# A nanobody meets the helices of a plant alanyl-tRNA synthetase

The target is a stretch of a flowering-plant protein annotated as containing the N-terminal domain of a class IIc alanyl-tRNA synthetase, the enzyme that loads alanine onto its tRNA. The site is mostly helical, with some adjoining loop, and mixes aromatic, aliphatic and charged side chains. All structures and binding outcomes here are computed, and none has been measured.

Target sequence: MKGIEKFKKTAQDVQGKIFRGQDAFILWDTYGFPLDLTQLMAEERGLAVDVEGFNIAMNEARERCHLSTA

Starting nanobody: DVQLVESGGGLVQPGGSLRLSCAYSGSSSRIYFMDWYRQAPGKERELVAGILIATYSGADSTNYADSVKGRFTISRDSAKNTVYLQMNSLKPEDTAVYYCNALARRGRGEYNYWGQGTQVTVSS

In silico complex, binder last:
């Protein structure tokens, strides 16, 4: 629903063949759209997901949590 | 709101194996990381292995401390809400209390949760 629509809009705007890792992170973080589904749908459109960029974005969230530990 | 329960610790001989489990529950939060840490007496707590939770299938990215690479494997069973640490070729220096840790997001907040720990003792 919202995740699928966000994926489609993002994929439409891709320049080249790389689905940006930061965009995959937004799909997971904001829309709950898991990375493996993003990868599957991107591959169907000839796009490769930047998993390293995704991991970087996820680890930035982890670093923030270490500073804000409850 | 996240609850973590470790199990599977015990006493083993050098060269032996153990499998630790961390069951997580009680959360509407999205868990982003699950890590295993350990702390030996007189030492600082150290990261052992982590898993970045981002897939439906459970085929998530993992990382390991250099001291355990090739011997320990972290994995997840998403259907059981459980993370495992398979520990093979155990050495006396692996003796420690092992803690499960989860990073979760709820709304705009980020929260770090810890289990109570499970003792692993490797001794001849």
């Amino acid at each position: 629903m919202k995740g699928i629509e966000k994926f489609k809009k993002t994929a439409q705007d891709v320049q080249g063949k790389i689905f940006r890792g930061q965009d995959a992170f937004i799909l997971w973080d904001t829309y709950g759209f898991p990375l493996d589904l993003t990868q599957l749908m991107a591959e169907e459109r000839g796009l490769a997901v930047d998993v390293e960029g995704f991991n970087i974005a996820m680890n930035e969230a982890r670093e923030r949590c270490h500073l804000s530990t409850a | 709101d996240v609850q973590l329960v470790e199990s599977g610790g015990g006493l083993v001989q050098p060269g032996g194996s153990l499998r630790l489990s961390c069951a997580y529950s009680g959360s509407s939060s999205r868990i982003y990381f699950m890590d295993w840490y350990r702390q030996a007496p007189g030492k600082e707590r150290e990261l052992v292995a982590g898993i970045l939770i981002a897939t439906y299938s459970g085929a998530d990215s993992t990382n390991y401390a250099d001291s355990v690479k090739g011997r320990f494997t972290i994995s997840r069973d998403s259907a059981k809400n459980t993370v495992y640490l398979q520990m093979n070729s155990l050495k006396p220096e692996d003796t420690a209390v092992y803690y499960c840790n989860a990073l979760a997001r709820r709304g705009r907040g980020e929260y770090n949760y810890w289990g109570q720990g499970t003792q692993v003792t490797v001794s001849s």

Residues are numbered sequentially along each chain, without an antibody numbering scheme. The nanobody's CDR1 loop spans the target from Trp28 to Arg62, CDR2 runs past Pro34, Leu35 and Asp36, and CDR3 lies near Arg64 and Cys65. Each design makes one substitution in the parent, the best binder so far, and is compared with it.

## The CDR2 backbone

The first design changes the binder's Ala54 to Val, and the variant is predicted to be a worse binder than the parent. Ala54 packs against the target's Phe54 and makes a backbone-to-backbone hydrogen bond with the target's Leu35. The variant has no reliable docked structure, so its contacts are unknown. Main chains must come close to pair this way, and branched valine may be too bulky.

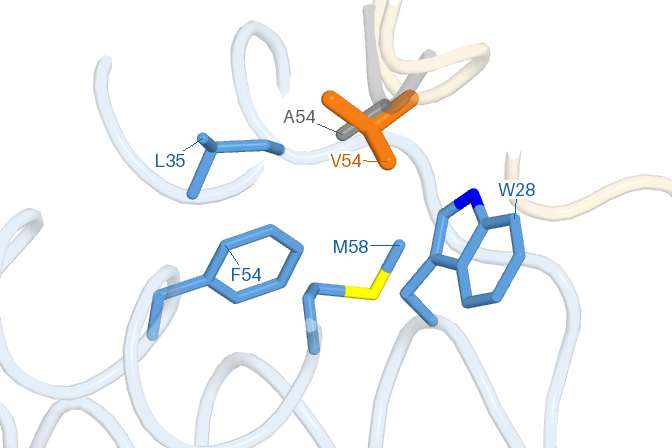
Ala54 to Val near the target's Trp28, Leu35, Phe54 and Met58, with the old side chain gray, the new one orange and target residues blue. Only one of the repeated predictions is pictured each time, with dashes for its possible hydrogen bonds; some don't hold up in repeat predictions, and the text doesn't count them.

Next door, Ile53 to Arg is detrimental to predicted binding. The binder's Ile53 hydrogen-bonds to the target's Trp28 through its backbone, which arginine could also do, yet the variant cannot be placed with confidence. The contacts don't explain this, though isoleucine may help shape the loop.

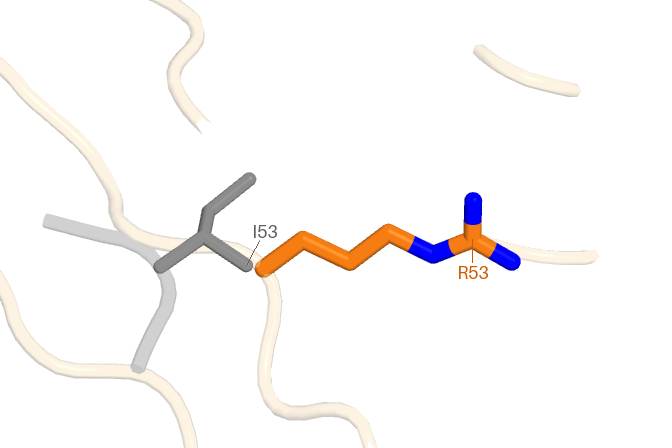
Ile53 to Arg, with no target residue near enough to draw.

## CDR1, from Trp28 to Arg62 of the target

All told, changing the binder's Asp35 to Glu gives a variant expected to bind more weakly. Asp35 forms a salt bridge with the target's Arg62, whereas the glutamate version has no dependable pose. The charge is the same, so the extra methylene probably puts the carboxylate in a less useful place.

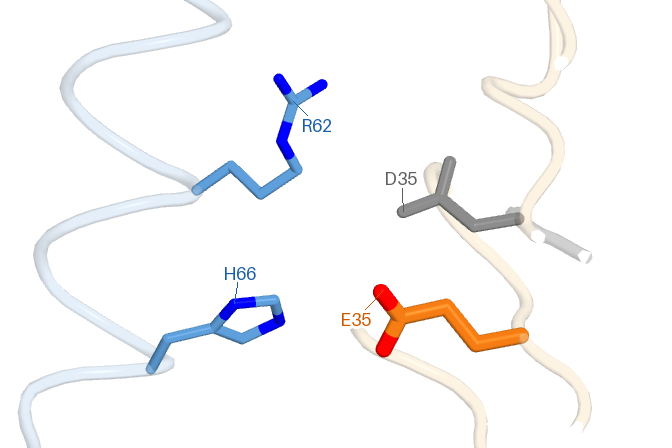
Asp35 to Glu beside the target's Arg62 and His66.

Here's what Arg30 to Tyr does to this binder: it lowers predicted affinity. Arg30 lies against the target's Trp28 and hydrogen-bonds to the backbone of Asp29. How tyrosine would sit remains unresolved. Arginine offers a positive charge that suits an indole ring, plus flexible reach to a backbone carbonyl, and a rigid, neutral ring may struggle to replace both.

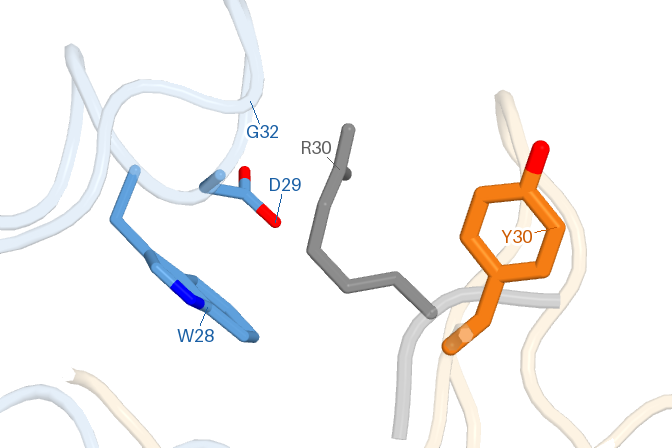
Arg30 to Tyr with the target's Trp28, Asp29 and Gly32.

With Tyr32 changed to Asn, the nanobody is predicted to be a far worse binder than the parent. Tyr32 hydrogen-bonds to the target's Asp29 and packs against both that residue and Met58. The variant finds no convincing fit. Asparagine can form hydrogen bonds too, but likely lacks the reach and packing surface needed here.

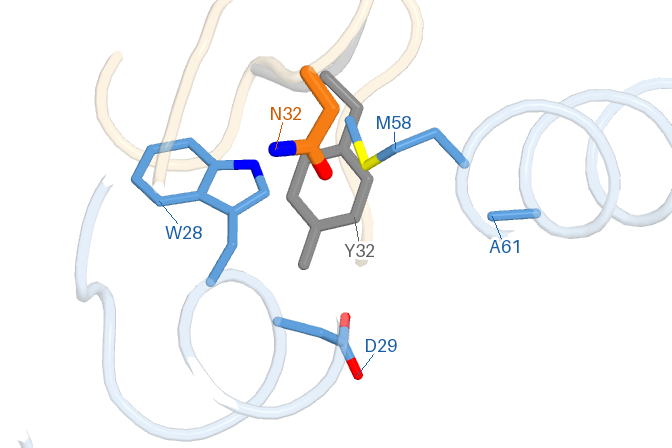
Tyr32 to Asn, overlaid on the parent's pose, with the target's Trp28, Asp29, Met58 and Ala61.

## Around the target's Asp36, Arg62 and Arg64

In CDR2, Thr55 to Leu is strongly detrimental to modelled binding. Thr55 rests against the target's Asp36, between binder residues that hydrogen-bond to the target. With leucine, the docking becomes uncertain. A purely hydrocarbon side chain is plausibly a poor neighbor for a carboxylate.

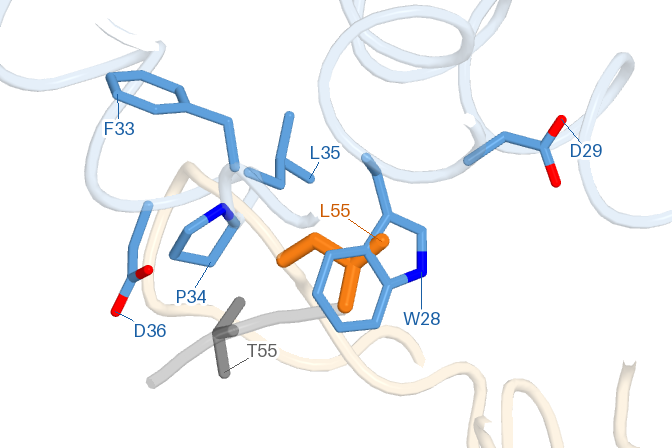
Thr55 to Leu, overlaid on the parent's pose, with target residues including Trp28, Pro34, Leu35 and Asp36.

Back in CDR1, the Asp35 to Tyr variant is predicted to bind much more weakly. It yields no trustworthy complex, and tyrosine has no charge to sustain the salt bridge to the target's Arg62. Together with the glutamate result, this suggests that the position needs both a negative charge and a short side chain.

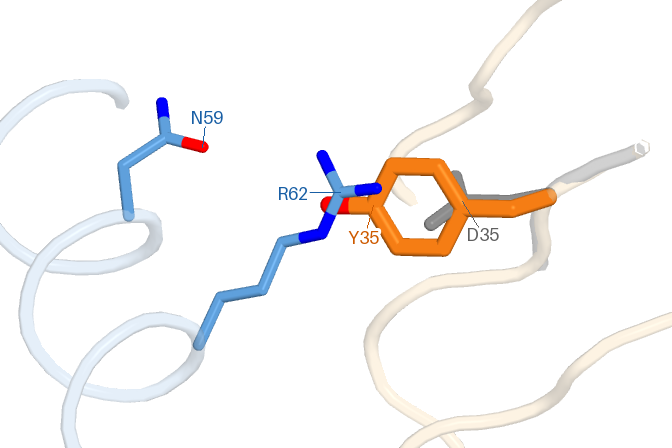
Asp35 to Tyr, overlaid on the parent's pose, near the target's Asn59 and Arg62.

In CDR3, changing Glu110 to Tyr raises predicted affinity. Glu110 forms a salt bridge with the target's Arg64 and packs on Cys65. Tyrosine gives up the bridge but lies against Ala61, Arg64 and Cys65, hydrogen-bonds to Asp29, and pairs its backbone with that of His66. The binder's Arg105 also no longer sits close to the like-charged Arg64. Broader packing and less repulsion seem to outweigh an ion pair, and this design becomes the parent.

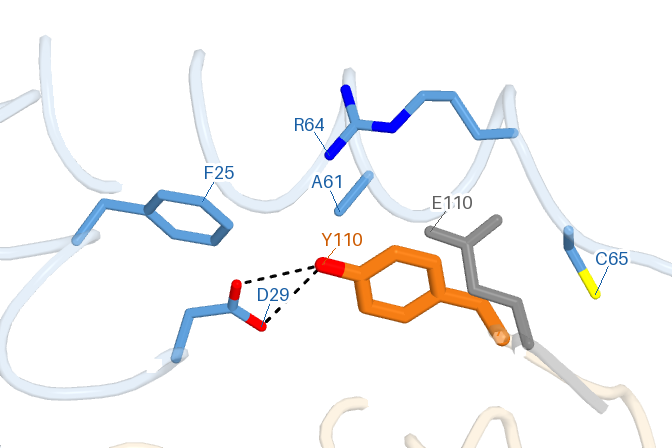
Glu110 to Tyr among the target's Phe25, Asp29, Ala61, Arg64 and Cys65.

## CDR2 along the target's Pro34 and Asp36

Changing the binder's Tyr56 to His makes it a far worse predicted binder than the new parent. Tyr56 packs on the target's Pro34, and its backbone hydrogen-bonds to Asp36. No clear binding mode emerges with histidine. Aromatic rings stack well on proline, and the smaller, more polar imidazole may provide too little of that contact.

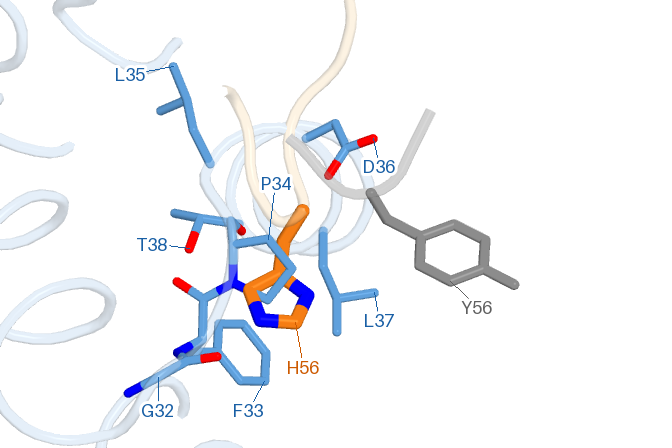
Tyr56 to His, overlaid on the parent's pose, with the target's stretch from Gly32 to Thr38.

For predicted binding, Thr55 to Val is very detrimental. Valine nearly matches threonine in shape and could in principle rest on the target's Asp36 too, but the variant has no reliable pose. Since valine and leucine both fare badly, the missing hydroxyl is a likelier cause than size. It may support the loop or keep this spot suitably polar.

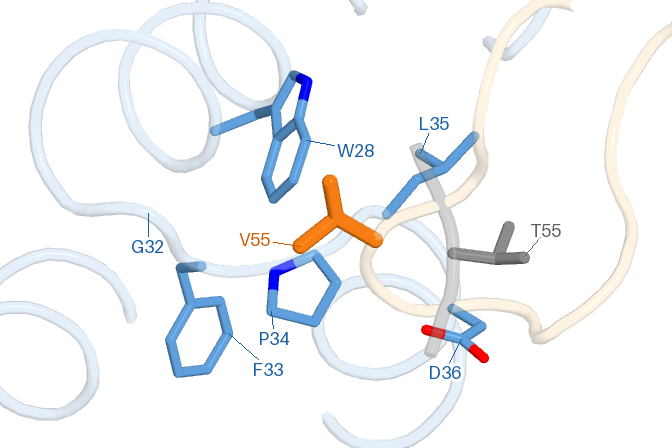
Thr55 to Val, overlaid on the parent's pose, with target residues including Trp28, Pro34, Leu35 and Asp36.

## The base of CDR3 and the aromatics of CDR1

All told, the Tyr113 to Ile variant is expected to bind more weakly. Neither side chain at this CDR3 position touches the target consistently. The differences appear in CDR1, where the binder's Tyr32 loses the contact it has with the target's Trp28 in this parent, and the binder's Phe33 comes away from Met58 and Asn59. Tyr113 may therefore help position the loops indirectly.

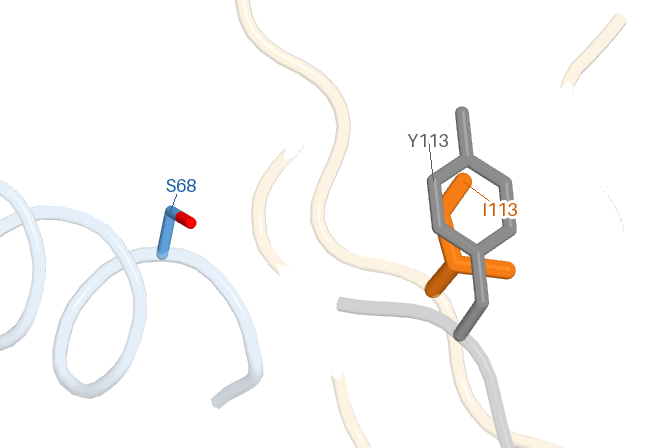
Tyr113 to Ile with the target's Ser68.

Changing the binder's Phe33 to Trp sharply lowers predicted affinity. Phe33 packs against the target's Met58, Asn59 and Arg62, while the tryptophan variant does not dock convincingly. Both residues are aromatic, so the likely problem is fitting a double ring against the helix.

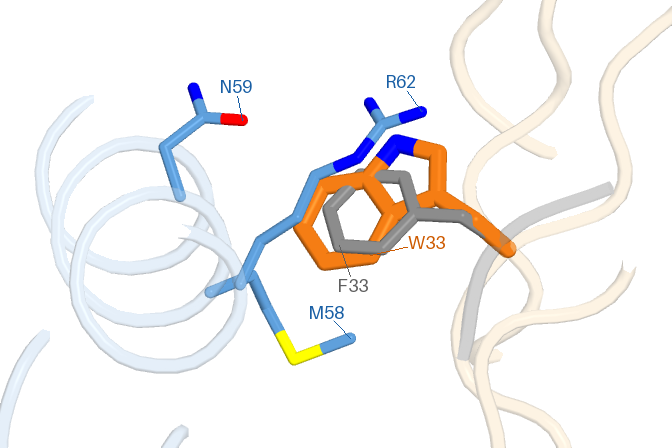
Phe33 to Trp against the target's Met58, Asn59 and Arg62.

The Tyr32 to Leu variant is modelled as a far worse binder than the parent. Here Tyr32 packs on the target's Trp28, Asp29 and Met58 and hydrogen-bonds to Asp29. Leucine's placement is uncertain, and its side chain cannot make that bond. With neither polar asparagine nor hydrophobic leucine standing in, the site appears to want a long, flat side chain with a polar tip.

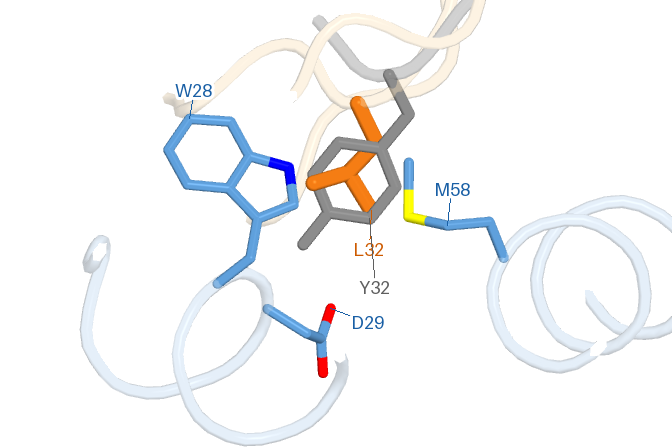
Tyr32 to Leu with the target's Trp28, Asp29 and Met58.

## CDR3 beside the target's Cys65

For binding, Leu103 to Trp is predicted to be highly detrimental. The binder's Leu103 sits against the target's Arg62 and Cys65, and the variant gives no credible complex. The large indole probably crowds this end of the helix.

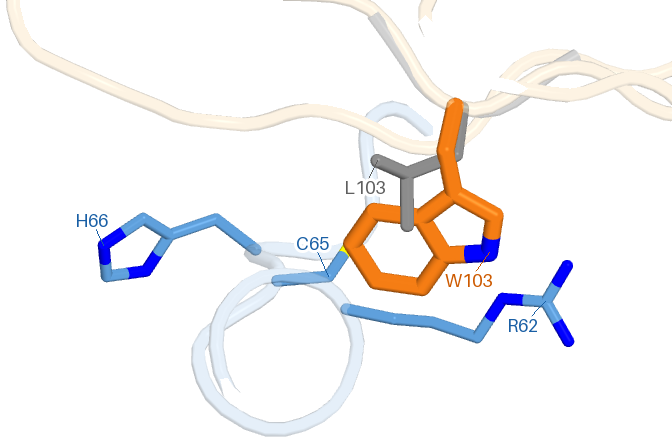
Leu103 to Trp, overlaid on the parent's pose, near the target's Arg62, Cys65 and His66.

The Leu103 to Gly variant is predicted to bind much more strongly. Glycine gives up leucine's packing and only grazes the target's Cys65, but the surrounding interface rearranges. The binder's Tyr32 leaves the target's Trp28 and gains Phe25, Ala61 and Cys65. The binder's Phe33 loses Met58, and its Arg30 loses the hydrogen bond to Asp29's backbone.

Removing the side chain seems to let the helix settle more snugly against Tyr32, which also fits the tryptophan result. Leucine can evidently be in contact and still be in the way. Gly103 joins Tyr110 in the parent.

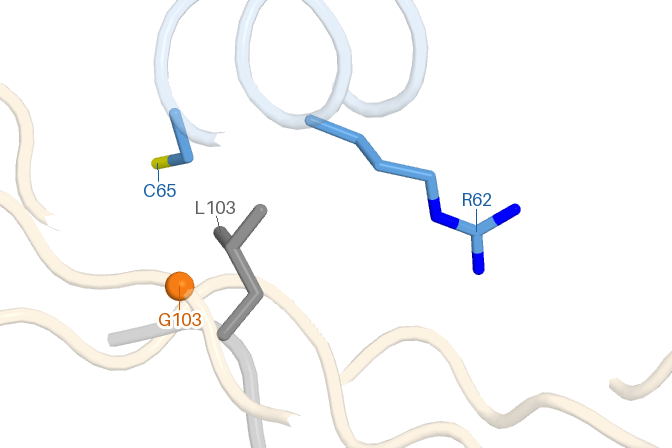
Leu103 to Gly beside the target's Arg62 and Cys65.

Here's what Tyr110 to His does: it leaves predicted affinity about unchanged. In the rearranged parent, the binder's Tyr110 hydrogen-bonds to the target's Arg64, packs on Arg64 and Cys65, and makes a backbone hydrogen bond to Ser68. Histidine keeps all of these, suggesting that either polar ring can serve. The binder's Arg30 and Arg105 gain hydrogen bonds to the backbone of the target's Asp29, without a clear benefit, and the parent retains tyrosine.

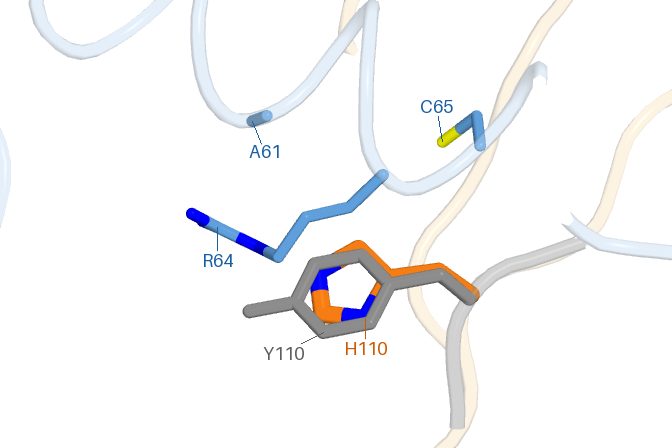
Tyr110 to His with the target's Ala61, Arg64 and Cys65.

## What this target wants

The best design combines Glu110 to Tyr with Leu103 to Gly. It has a confidently modelled interface and is predicted to bind far better than the starting nanobody.

Final nanobody: DVQLVESGGGLVQPGGSLRLSCAYSGSSSRIYFMDWYRQAPGKERELVAGILIATYSGADSTNYADSVKGRFTISRDSAKNTVYLQMNSLKPEDTAVYYCNAGARRGRGYYNYWGQGTQVTVSS

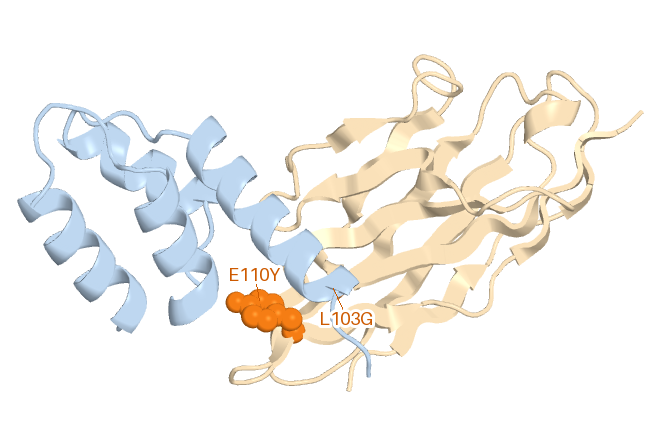
The final complex, with the target pale blue, the binder pale orange and the substituted positions 103 and 110 as orange spheres.

In CDR1, the predictions favor Tyr32 as a central anchor, packing between the target's helices and hydrogen-bonding to Asp29. Around it they favor arginine at binder position 30 against the target's Trp28, phenylalanine at 33, and a short acid at 35 paired with the target's Arg62.

In CDR2, they favor preserving the backbone hydrogen bonds to the target's Trp28, Leu35 and Asp36. That means keeping the binder's Ile53, a small residue at 54, threonine's hydroxyl at 55, and Tyr56 against the target's Pro34.

In CDR3, they favor glycine at 103 to leave room near the target's Cys65, a polar ring such as tyrosine or histidine at 110, and a supporting tyrosine at 113. The changes to avoid are added bulk at binder positions 33, 35, 54 and 103, hydrocarbon replacements for Thr55, and smaller stand-ins for Tyr32 and Tyr56.